Mutations in an antibody Fv against a bacterial aspartyl protease

The target is a bacterial aspartyl protease, or possibly one domain of it: MGITNATLKMKNPVDPSRIFEGIFLVDTGAQYSVLPRRVWEQLGLKPQRTQKFSLADGTVIERPIGSAFVEFKDVESATQVVLGEEGDSAILGVVTLETFGLVMNPFTRELLPAHLML

The starting Fv has these heavy and light variable domains: VH: QVQLVQSGAEVKKPGASVKVSCKASGYTFTDYYIHWVRQAPGQGLEWMGYIYPGKGLTKYNEKFRGKATMTSDTSASTAYMELSSLRSDDTAVYYCARTDEATVVPAYWGQGTTVTVSS VL: DIVMTQSPSTLSASVGDRVTITCKASQDINIFLAWYQQKPGKAPKLLISDATTLQSGVPSRFSGSGSGTEFTLTISSLQPDDFATYFCQQYKSSPYTFGQGTKLEIK

The two are predicted to dock like this:
Amino acid sequence: MGITNATLKMKNPVDPSRIFEGIFLVDTGAQYSVLPRRVWEQLGLKPQRTQKFSLADGTVIERPIGSAFVEFKDVESATQVVLGEEGDSAILGVVTLETFGLVMNPFTRELLPAHLML
Amino acid sequence: QVQLVQSGAEVKKPGASVKVSCKASGYTFTDYYIHWVRQAPGQGLEWMGYIYPGKGLTKYNEKFRGKATMTSDTSASTAYMELSSLRSDDTAVYYCARTDEATVVPAYWGQGTTVTVSS
Amino acid sequence: DIVMTQSPSTLSASVGDRVTITCKASQDINIFLAWYQQKPGKAPKLLISDATTLQSGVPSRFSGSGSGTEFTLTISSLQPDDFATYFCQQYKSSPYTFGQGTKLEIK
């Protein structure tokens, strides 16, 4: 099975000197992008609310949600992110993909502009 | 107390330039974005852009690129917006506003500067 | 550019009324919407950020709801101080466009 990654920048929405550029695992099953603890602490992001999530085994967890700027191919937009725990992976979720008008091609597993998909 | 105090009203002829100032106090000037927003008489609000004074980083509404130039003087804790090649439809109130602490939203507004362009 | 369309353009109401102002975005803006109040000759005042978050010092009769493309500002019981013009603004992506405004008038 192919793993799709994307390199992008996450920024503090009120402090442009706080940036994380790195590789994110694309997960079309995740609504929100996820930042591991070290990443969102480096960015200085603050929790704005909590969200309940159901795991595959039916367990319900709560995670803080914050806001960040995301930059990809010179386009910048706001997105909501899960302020994850130390063991979480950096995840690029559907909300952030849709911000850039991107979809994953189900055959090639590549990110493409949505208007190019048939 | 976050406070933004703008320069006084200006009356200009078409083709002239104007530079509006926005002096900040009550916070660390270099730590927050300053937005510029205009409002023509009897009209709504129009976002012109922002500047982050600590880095000189700017973002413009493309409608105003070439018309407006945003700068700052960090030693004077003052943001500036210069409008060039003034036309009668540049007549408006021009506001500066600092962001909120948590979002990029314009939250702390100056009193506005009226710019009138007439022959 | 993301176009923000407010409705109604003008609203007449009486003190004590519940009023609702709607803002529609031409694209999905998630929660990144703010509401402002502006009185004649004054700068706008931020009321609500992130669609629903009431700013400090704003009366609790003001509330915001919605996400995506449709948003609502509600004033649960109008007071005399609430007659003003209201604007929404999206800050999902630049340019950070405003709606055209809704003027709330005394009936």

The site includes a target loop from Pro13 to Ser17, strands bearing Gln48, Ser67, Phe69 and Val75 to Gln80, and the helical residues Val95, Glu98 and Thr99. The heavy chain covers the loop, Phe69 and Glu76, while the light chain lies across Ser77 to Gln80 and reaches the helix. Antibody residues carry the prefix H: or L: and are numbered sequentially along each chain; target residues have no prefix. Every structure and binding effect described here is predicted by computation, and none is measured. Each step mutates the best design so far, called the parent.

Step 1 changes H:Lys55 to Asn and H:Thr103 to Ile. The lysine rests against Ser17, and the threonine, in CDR-H3, grazes Val14 and Gln48. The variant ranks far lower than the starting design, which remains the parent. It cannot be placed reliably on the target, so contacts do not reveal which mutation is responsible.

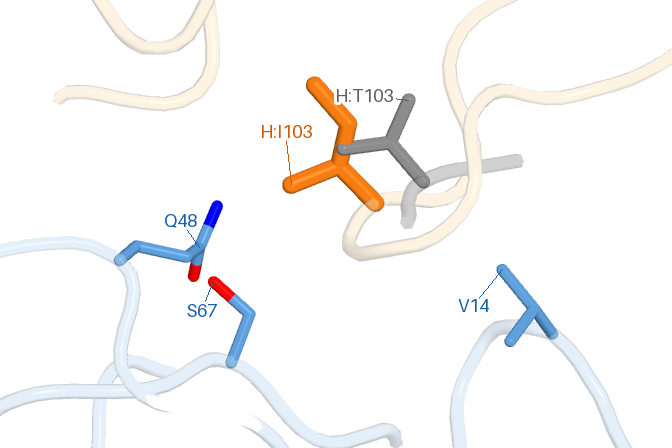
H:Thr103 to Ile is shown with Val14, Gln48 and Ser67, the old side chain in gray, the new in orange and the target residues in blue. Only one of the repeated predictions is pictured each time, with dashes for its possible hydrogen bonds; some don't hold up in repeat predictions, and the text doesn't count them.

Step 2 pairs H:Asp31 to Tyr, at a CDR-H1 position that just reaches Val14, with H:Thr103 to Ile beside Val14 and Gln48. The pair is expected to reduce affinity sharply and is dropped. No dependable binding geometry emerges. Suspicion falls on the recurring isoleucine, which is larger than threonine and lacks its hydroxyl, though it is not tested alone.

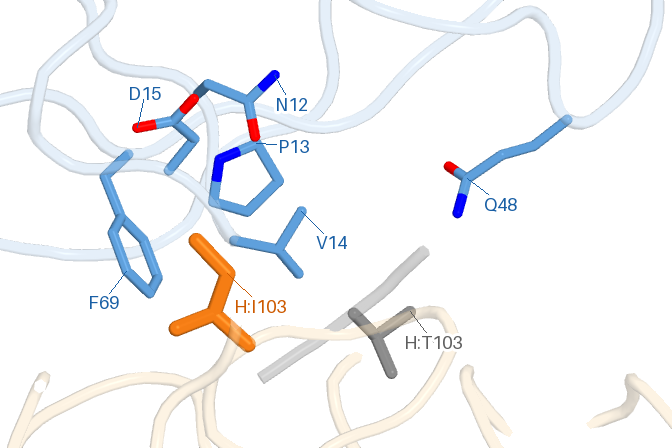
H:Thr103 to Ile is overlaid on the parent's pose, with Asn12 to Asp15, Gln48 and Phe69.

Step 3 changes L:Asp28 to Lys and L:Ser93 to Asn. The aspartate, in CDR-L1, sits near the similarly charged Glu98, and the serine, in CDR-L3, lightly contacts Glu76 and Ser77. This design ranks higher and becomes the parent. L:Asn93 forms a hydrogen bond to Ser77, while L:Lys28 only brushes Glu98. Relief of charge repulsion and the longer reach of the amide may both contribute.

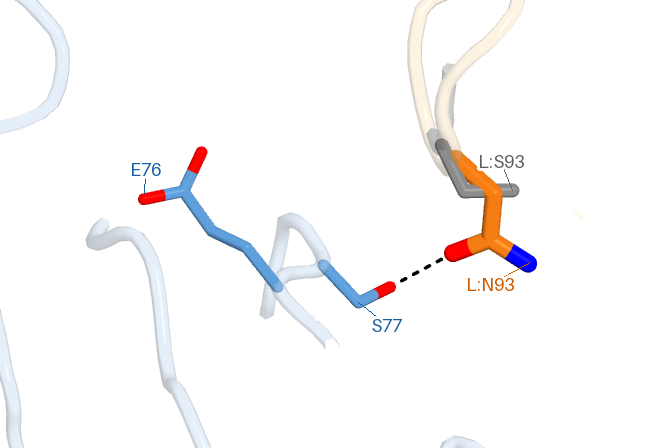
L:Ser93 to Asn is shown beside Glu76 and Ser77.

Step 4 combines H:Thr103 to Glu, L:Ile31 to Lys and L:Phe32 to Tyr. The threonine lies at the edge of Val14 and Gln48, the isoleucine leans on Gln80, and the phenylalanine covers Ser67, Ala78, Thr79 and Gln80. Predicted affinity falls steeply, and the parent stays. The complex is too uncertain to interpret. New charges can be costly to shield from water, but their effects cannot be separated here from that of the added hydroxyl.

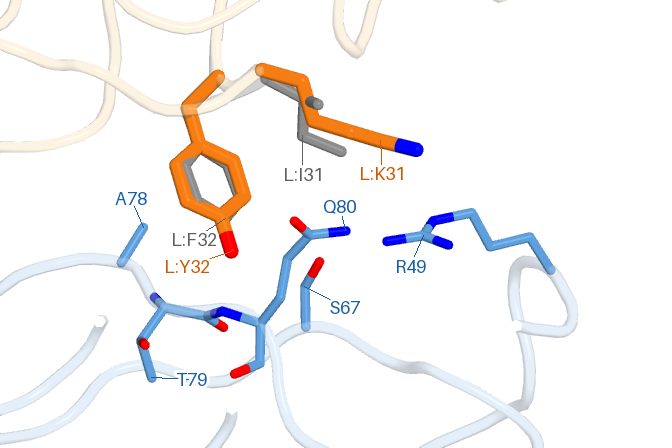
L:Phe32 to Tyr and L:Ile31 to Lys are overlaid on the parent's pose, with Arg49, Ser67 and Ala78 to Gln80.

Step 5 introduces H:Tyr50 to Leu and L:Lys92 to Val. The tyrosine skims Phe69 and Glu76; the lysine makes hydrogen bonds with Ser77, Thr99 and the backbone of Ala78. The ranking is essentially unchanged, and neither mutation is kept. H:Leu50 has no persistent target contact. L:Val92 preserves the backbone-to-backbone bond with Ala78 and nestles against Ala78 and Thr99, while L:Asn30 switches its hydrogen bond from Gln80 to Thr99. New packing may roughly offset the lost polar contacts.

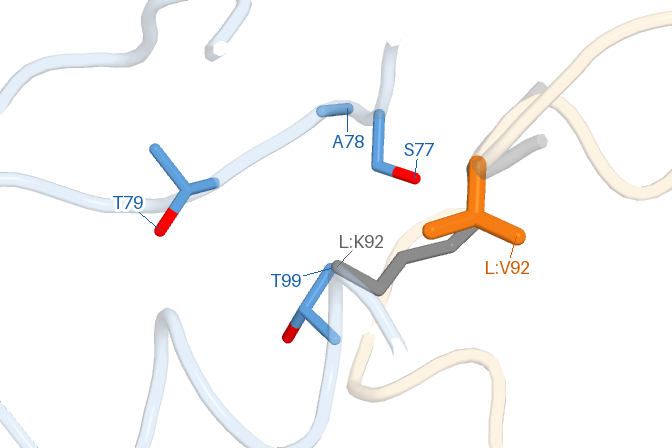
L:Lys92 to Val is shown with Ser77, Ala78, Thr79 and Thr99.

Step 6 changes H:Thr103 to Ile and L:Tyr96 to Ser. Both original residues make glancing contacts, the first with Val14 and Gln48 and the second with Phe69. The variant ranks far lower and is discarded. Its placement is unresolved, but a drop with yet another partner mutation strengthens the case against H:Ile103.

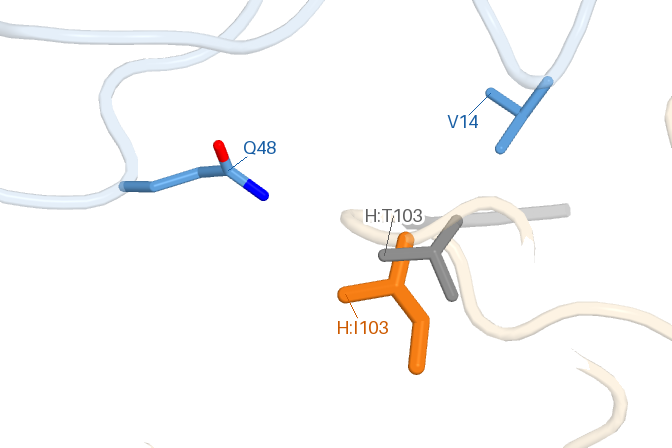
H:Thr103 to Ile is shown near Val14 and Gln48.

Step 7 makes the mutations H:Tyr33 to His, H:Leu57 to Asp and H:Val104 to Ile. The tyrosine lies against Val14 and Pro16, the leucine against Pro16, and the valine against Phe69. Little change in affinity is expected, so the parent is retained. H:His33 keeps the Val14 contact, H:Asp57 scarcely reaches Pro16, and H:Ile104 still meets Phe69. Elsewhere, L:Lys28 gains a salt bridge to Glu98, which might balance the thinner cover over Pro16.

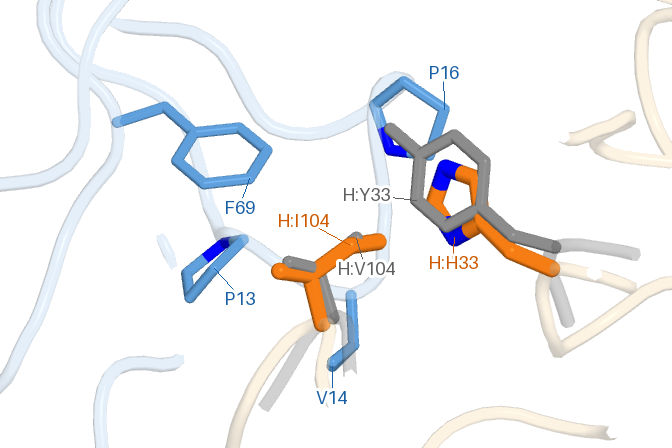
H:Tyr33 to His and H:Val104 to Ile are shown with Pro13, Val14, Pro16 and Phe69.

Step 8 changes H:Tyr52 to Ser, L:Phe32 to Ser and L:Asn93 to Glu. In the parent, the tyrosine sits on Pro16, the phenylalanine spans Ser67 and Ala78 to Gln80, and the asparagine bonds to Ser77. A large reduction in affinity is predicted, and the set is rejected. There is no trustworthy structure to inspect. Removing aromatic surface from both chains and adding a negative charge near Glu76 are plausible causes.

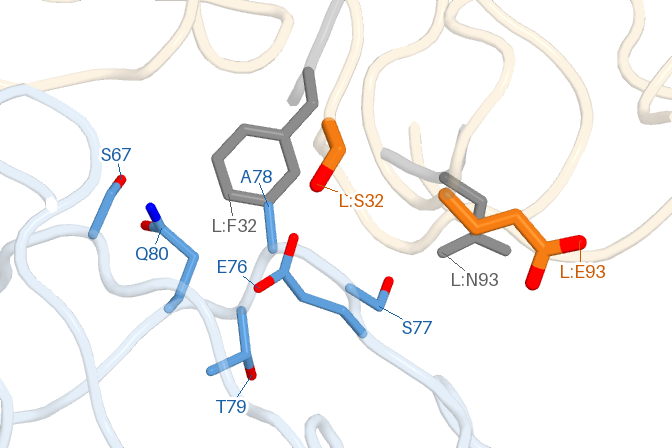
L:Phe32 to Ser and L:Asn93 to Glu are shown with Ser67 and Glu76 to Gln80.

Step 9 couples H:Lys59 to Arg with L:Asn93 to Tyr. The lysine is only in marginal contact with Glu76 in this parent, and the asparagine hydrogen-bonds to Ser77. The design ranks lower and is not carried forward. H:Arg59 forms a salt bridge with Glu76, and L:Tyr93 lies against Ser77 and Thr99, bonding to the latter's backbone. However, both L:Lys92 and L:Tyr93 lack a hydrogen bond to Ser77 that the parent has, a loss that may outweigh the additions.

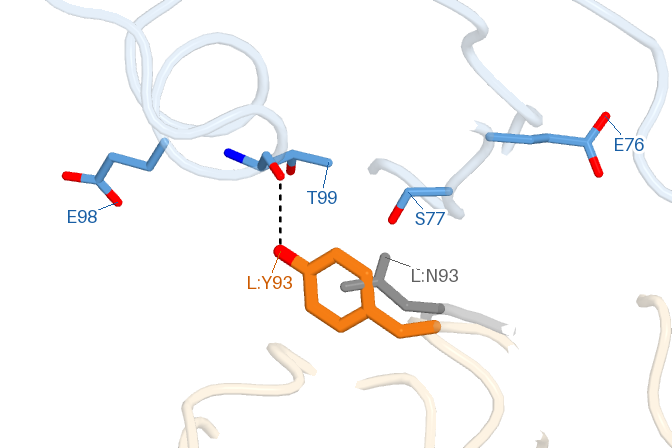
L:Asn93 to Tyr is shown with Glu76, Ser77, Glu98 and Thr99.

Step 10 changes H:Glu101 to Tyr and L:Phe32 to Trp. The glutamate grazes Val14, and the phenylalanine occupies its patch over Ser67 and Ala78 to Gln80. The result ranks far below the parent, which stands. No clear binding mode is predicted. The indole may be too large for this patch, although the CDR-H3 mutation could equally be responsible.

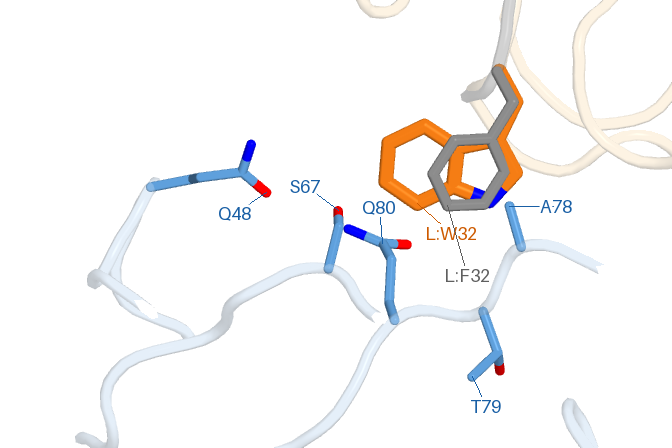
L:Phe32 to Trp is overlaid on the parent's pose, with Gln48, Ser67 and Ala78 to Gln80.

Step 11 brings together L:Asn30 to Ser, L:Lys92 to Val and L:Asn93 to Gln. All the original residues make hydrogen bonds: L:Asn30 with Gln80, L:Lys92 with Ser77, Ala78 and Thr99, and L:Asn93 with Ser77. The combination is expected to enhance affinity and becomes the parent. L:Ser30 and L:Gln93 maintain the bonds to Gln80 and Ser77. L:Val92 keeps the backbone pairing with Ala78 while fitting against Ala78 and Thr99, and L:Lys28 settles onto Glu98 in a salt bridge. Since the valine brings no net gain in step 5, the benefit may depend on its new neighbors or come from them.

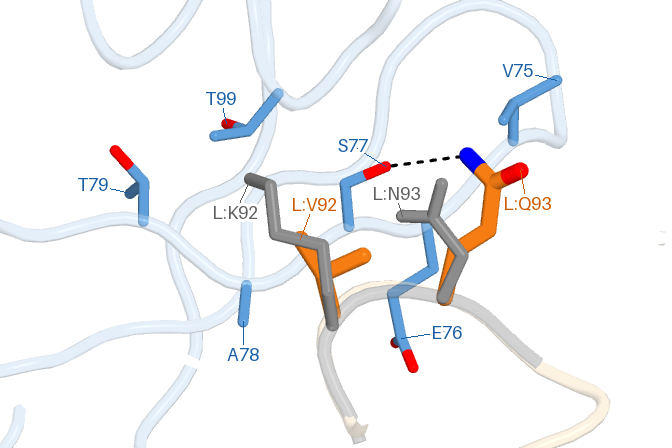
L:Lys92 to Val and L:Asn93 to Gln are shown with Val75 to Thr79 and Thr99.

Step 12 changes H:Tyr50 to Leu, H:Thr99 to Asn and H:Ala102 to Gly. The tyrosine brushes Glu76, the threonine has no lasting target contact, and the alanine skims Pro13, Val14 and Gln48. The variant ranks higher, and all three mutations pass into the parent. The new residues themselves touch little: H:Leu50 has no regular partner, H:Asn99 just reaches Val14, and H:Gly102 keeps the alanine's faint contacts. H:Tyr33, however, gains a hydrogen bond to the Pro13 backbone, while L:Ser30 loses its bond to Gln80. The benefit may be indirect, through a better seating of the heavy-chain loops.

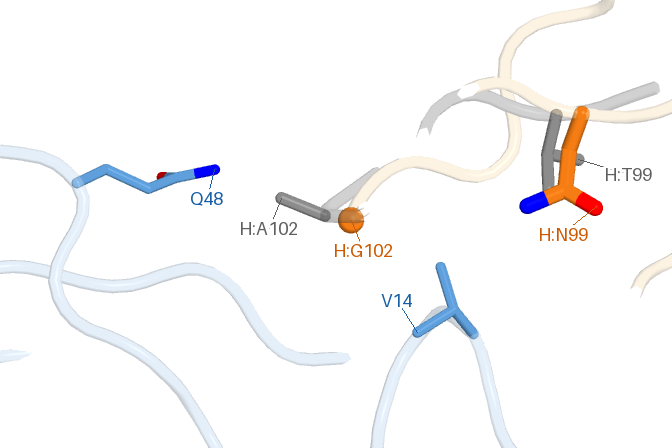
H:Ala102 to Gly and H:Thr99 to Asn are shown with Val14 and Gln48.

Step 13 tests H:Asn99 to Met, at the fringe of Val14, with L:Phe32 to Gln, where the ring covers Ser67 and Ala78 to Gln80. These mutations are expected to reduce affinity greatly and are not adopted. H:Met99 makes no consistent contact. L:Gln32 bonds to the Ala78 backbone and touches Ala78 and Thr79, but no longer covers Ser67 or Gln80. Packing is also lost between L:Val92 and Ala78 and between H:Tyr33 and Val14. Despite new heavy-chain contacts with Phe69 and the Val14 backbone, the fit may suffer on both sides.

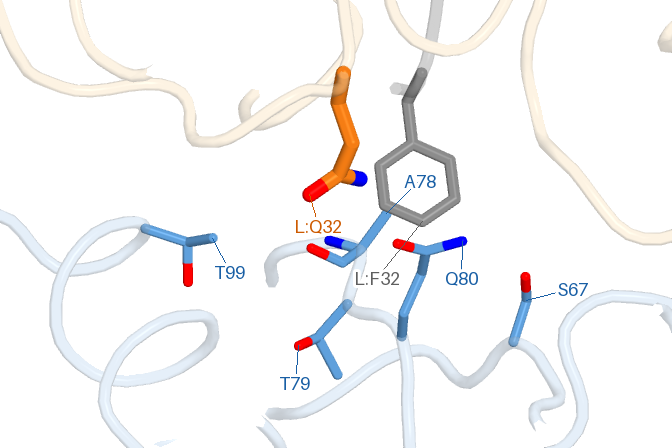
L:Phe32 to Gln is shown with Ser67, Ala78 to Gln80 and Thr99.

Step 14 changes H:Gly102 to Tyr, L:Ser30 to Leu and L:Gln93 to Trp. The glycine lightly contacts Pro13, Val14 and Gln48, and the serine Gln80 and Val95; the glutamine bonds to Ser77 and the Thr99 backbone. The design ranks lower, leaving the parent in place. H:Tyr102 now meets Lys46 and Gln48, L:Leu30 meets Val95, and L:Trp93 spreads over Glu76, Ser77 and Thr99. The glutamine's hydrogen bonds are gone, as is the packing of L:Lys28 against Glu98. Together with step 9, this suggests that aromatic bulk is a poor substitute for an amide beside Ser77.

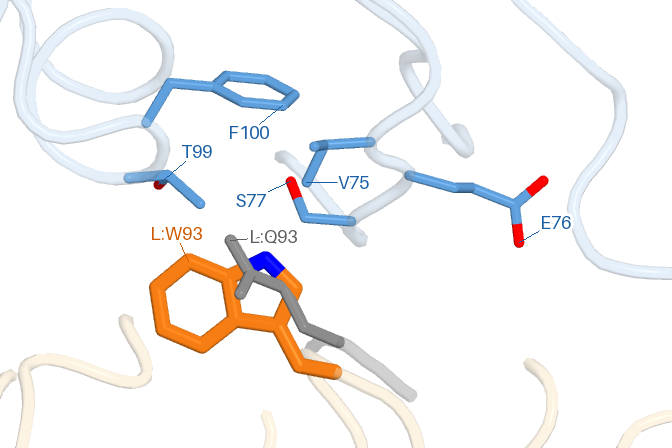
L:Gln93 to Trp is shown with Val75 to Ser77, Thr99 and Phe100.

Step 15 pairs L:Phe32 to Tyr with L:Tyr91 to Asn. The phenylalanine lies over Ser67 and Ala78 to Gln80, and L:Tyr91 grazes Ala78. The variant ranks about level with the parent and is not kept. L:Tyr32 preserves the ring's packing and adds hydrogen bonds to Ser67 and the backbones of Thr79 and Gln80, while L:Asn91 remains peripheral. The new bonds may only repay the cost of displacing water. Tyrosine is tolerated in this setting, which hints that the drop in step 4 involves the accompanying mutations.

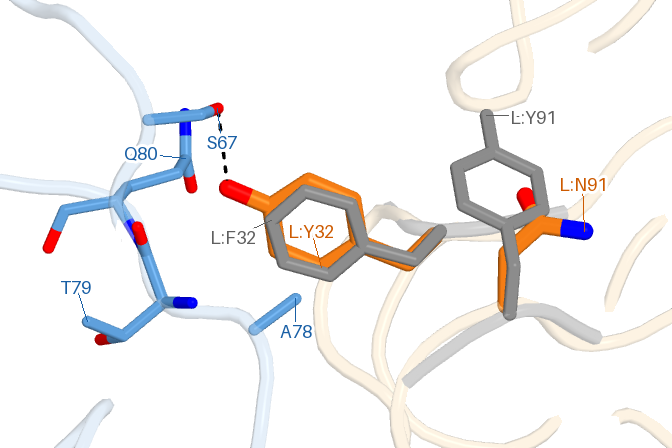
L:Phe32 to Tyr and L:Tyr91 to Asn are shown with Ser67 and Ala78 to Gln80.

Step 16 changes H:Tyr33 to Phe and H:Thr103 to Glu. The tyrosine bonds to the Pro13 backbone and rests on Val14 and Pro16; the threonine brushes Val14. Affinity is predicted to fall, and the parent is retained. H:Phe33 keeps only the Val14 contact, although H:Tyr52 takes up a bond to the Pro13 backbone and H:Glu103 bonds to Gln48. The missing hydroxyl may loosen the hold on the loop, but the glutamate, also present in step 4, could contribute.

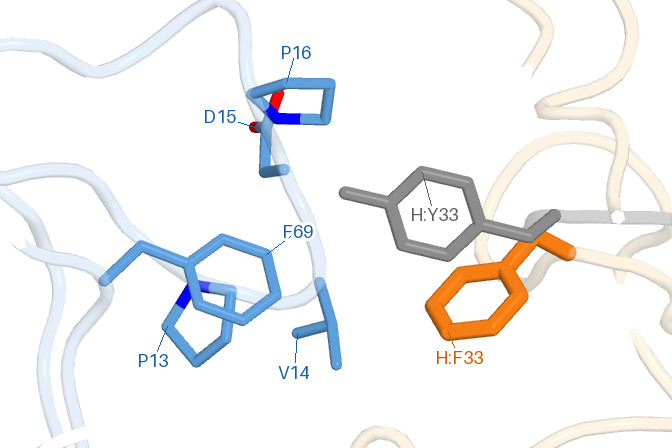
H:Tyr33 to Phe is shown with Pro13 to Pro16 and Phe69.

The best design is the one from step 12, which ranks far higher than the start. It carries H:Tyr50 to Leu, H:Thr99 to Asn, H:Ala102 to Gly, L:Asp28 to Lys, L:Asn30 to Ser, L:Lys92 to Val and L:Ser93 to Gln, and its interface is predicted with confidence.

Its sequence is: VH: QVQLVQSGAEVKKPGASVKVSCKASGYTFTDYYIHWVRQAPGQGLEWMGLIYPGKGLTKYNEKFRGKATMTSDTSASTAYMELSSLRSDDTAVYYCARNDEGTVVPAYWGQGTTVTVSS VL: DIVMTQSPSTLSASVGDRVTITCKASQKISIFLAWYQQKPGKAPKLLISDATTLQSGVPSRFSGSGSGTEFTLTISSLQPDDFATYFCQQYVQSPYTFGQGTKLEIK

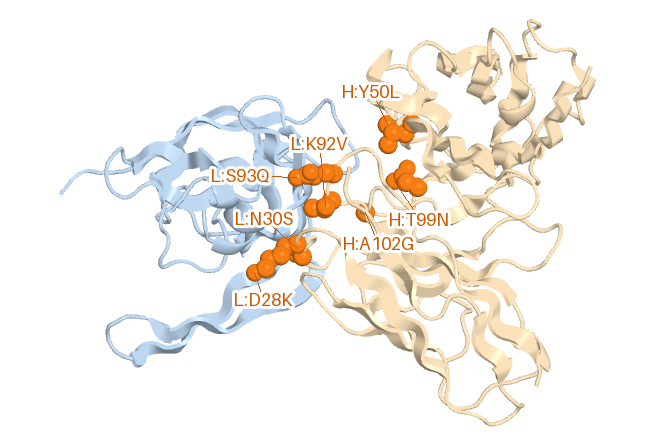
The final complex is shown with the target in pale blue, the antibody in pale orange and the side chains that differ from the start as orange spheres.

Against this target, the predictions favor a phenylalanine or tyrosine ring at L:32, lying over Ser67 and Ala78 to Gln80. Beside it they favor backbone pairing from L:92 to Ala78, with valine supplying compact packing, an amide at L:93 for Ser77, and a positive charge at L:28 facing Glu98. On the heavy chain, the preferred design holds the Pro13 to Ser17 loop with H:Tyr33, H:Tyr52, H:Lys55 and H:Leu57, sets an aliphatic side chain at H:104 against Phe69, and pairs H:Lys59 with Glu76. It keeps H:102 small and H:103 as threonine.

The predictions disfavor designs with isoleucine or glutamate at H:103, with serine, glutamine or tryptophan at L:32, or with an aromatic or acidic residue at L:93. Because every step changes more than one residue, these preferences are inferred from combinations. Overall, they favor matched charges and preserved hydrogen bonds over larger side chains that simply touch more of the target.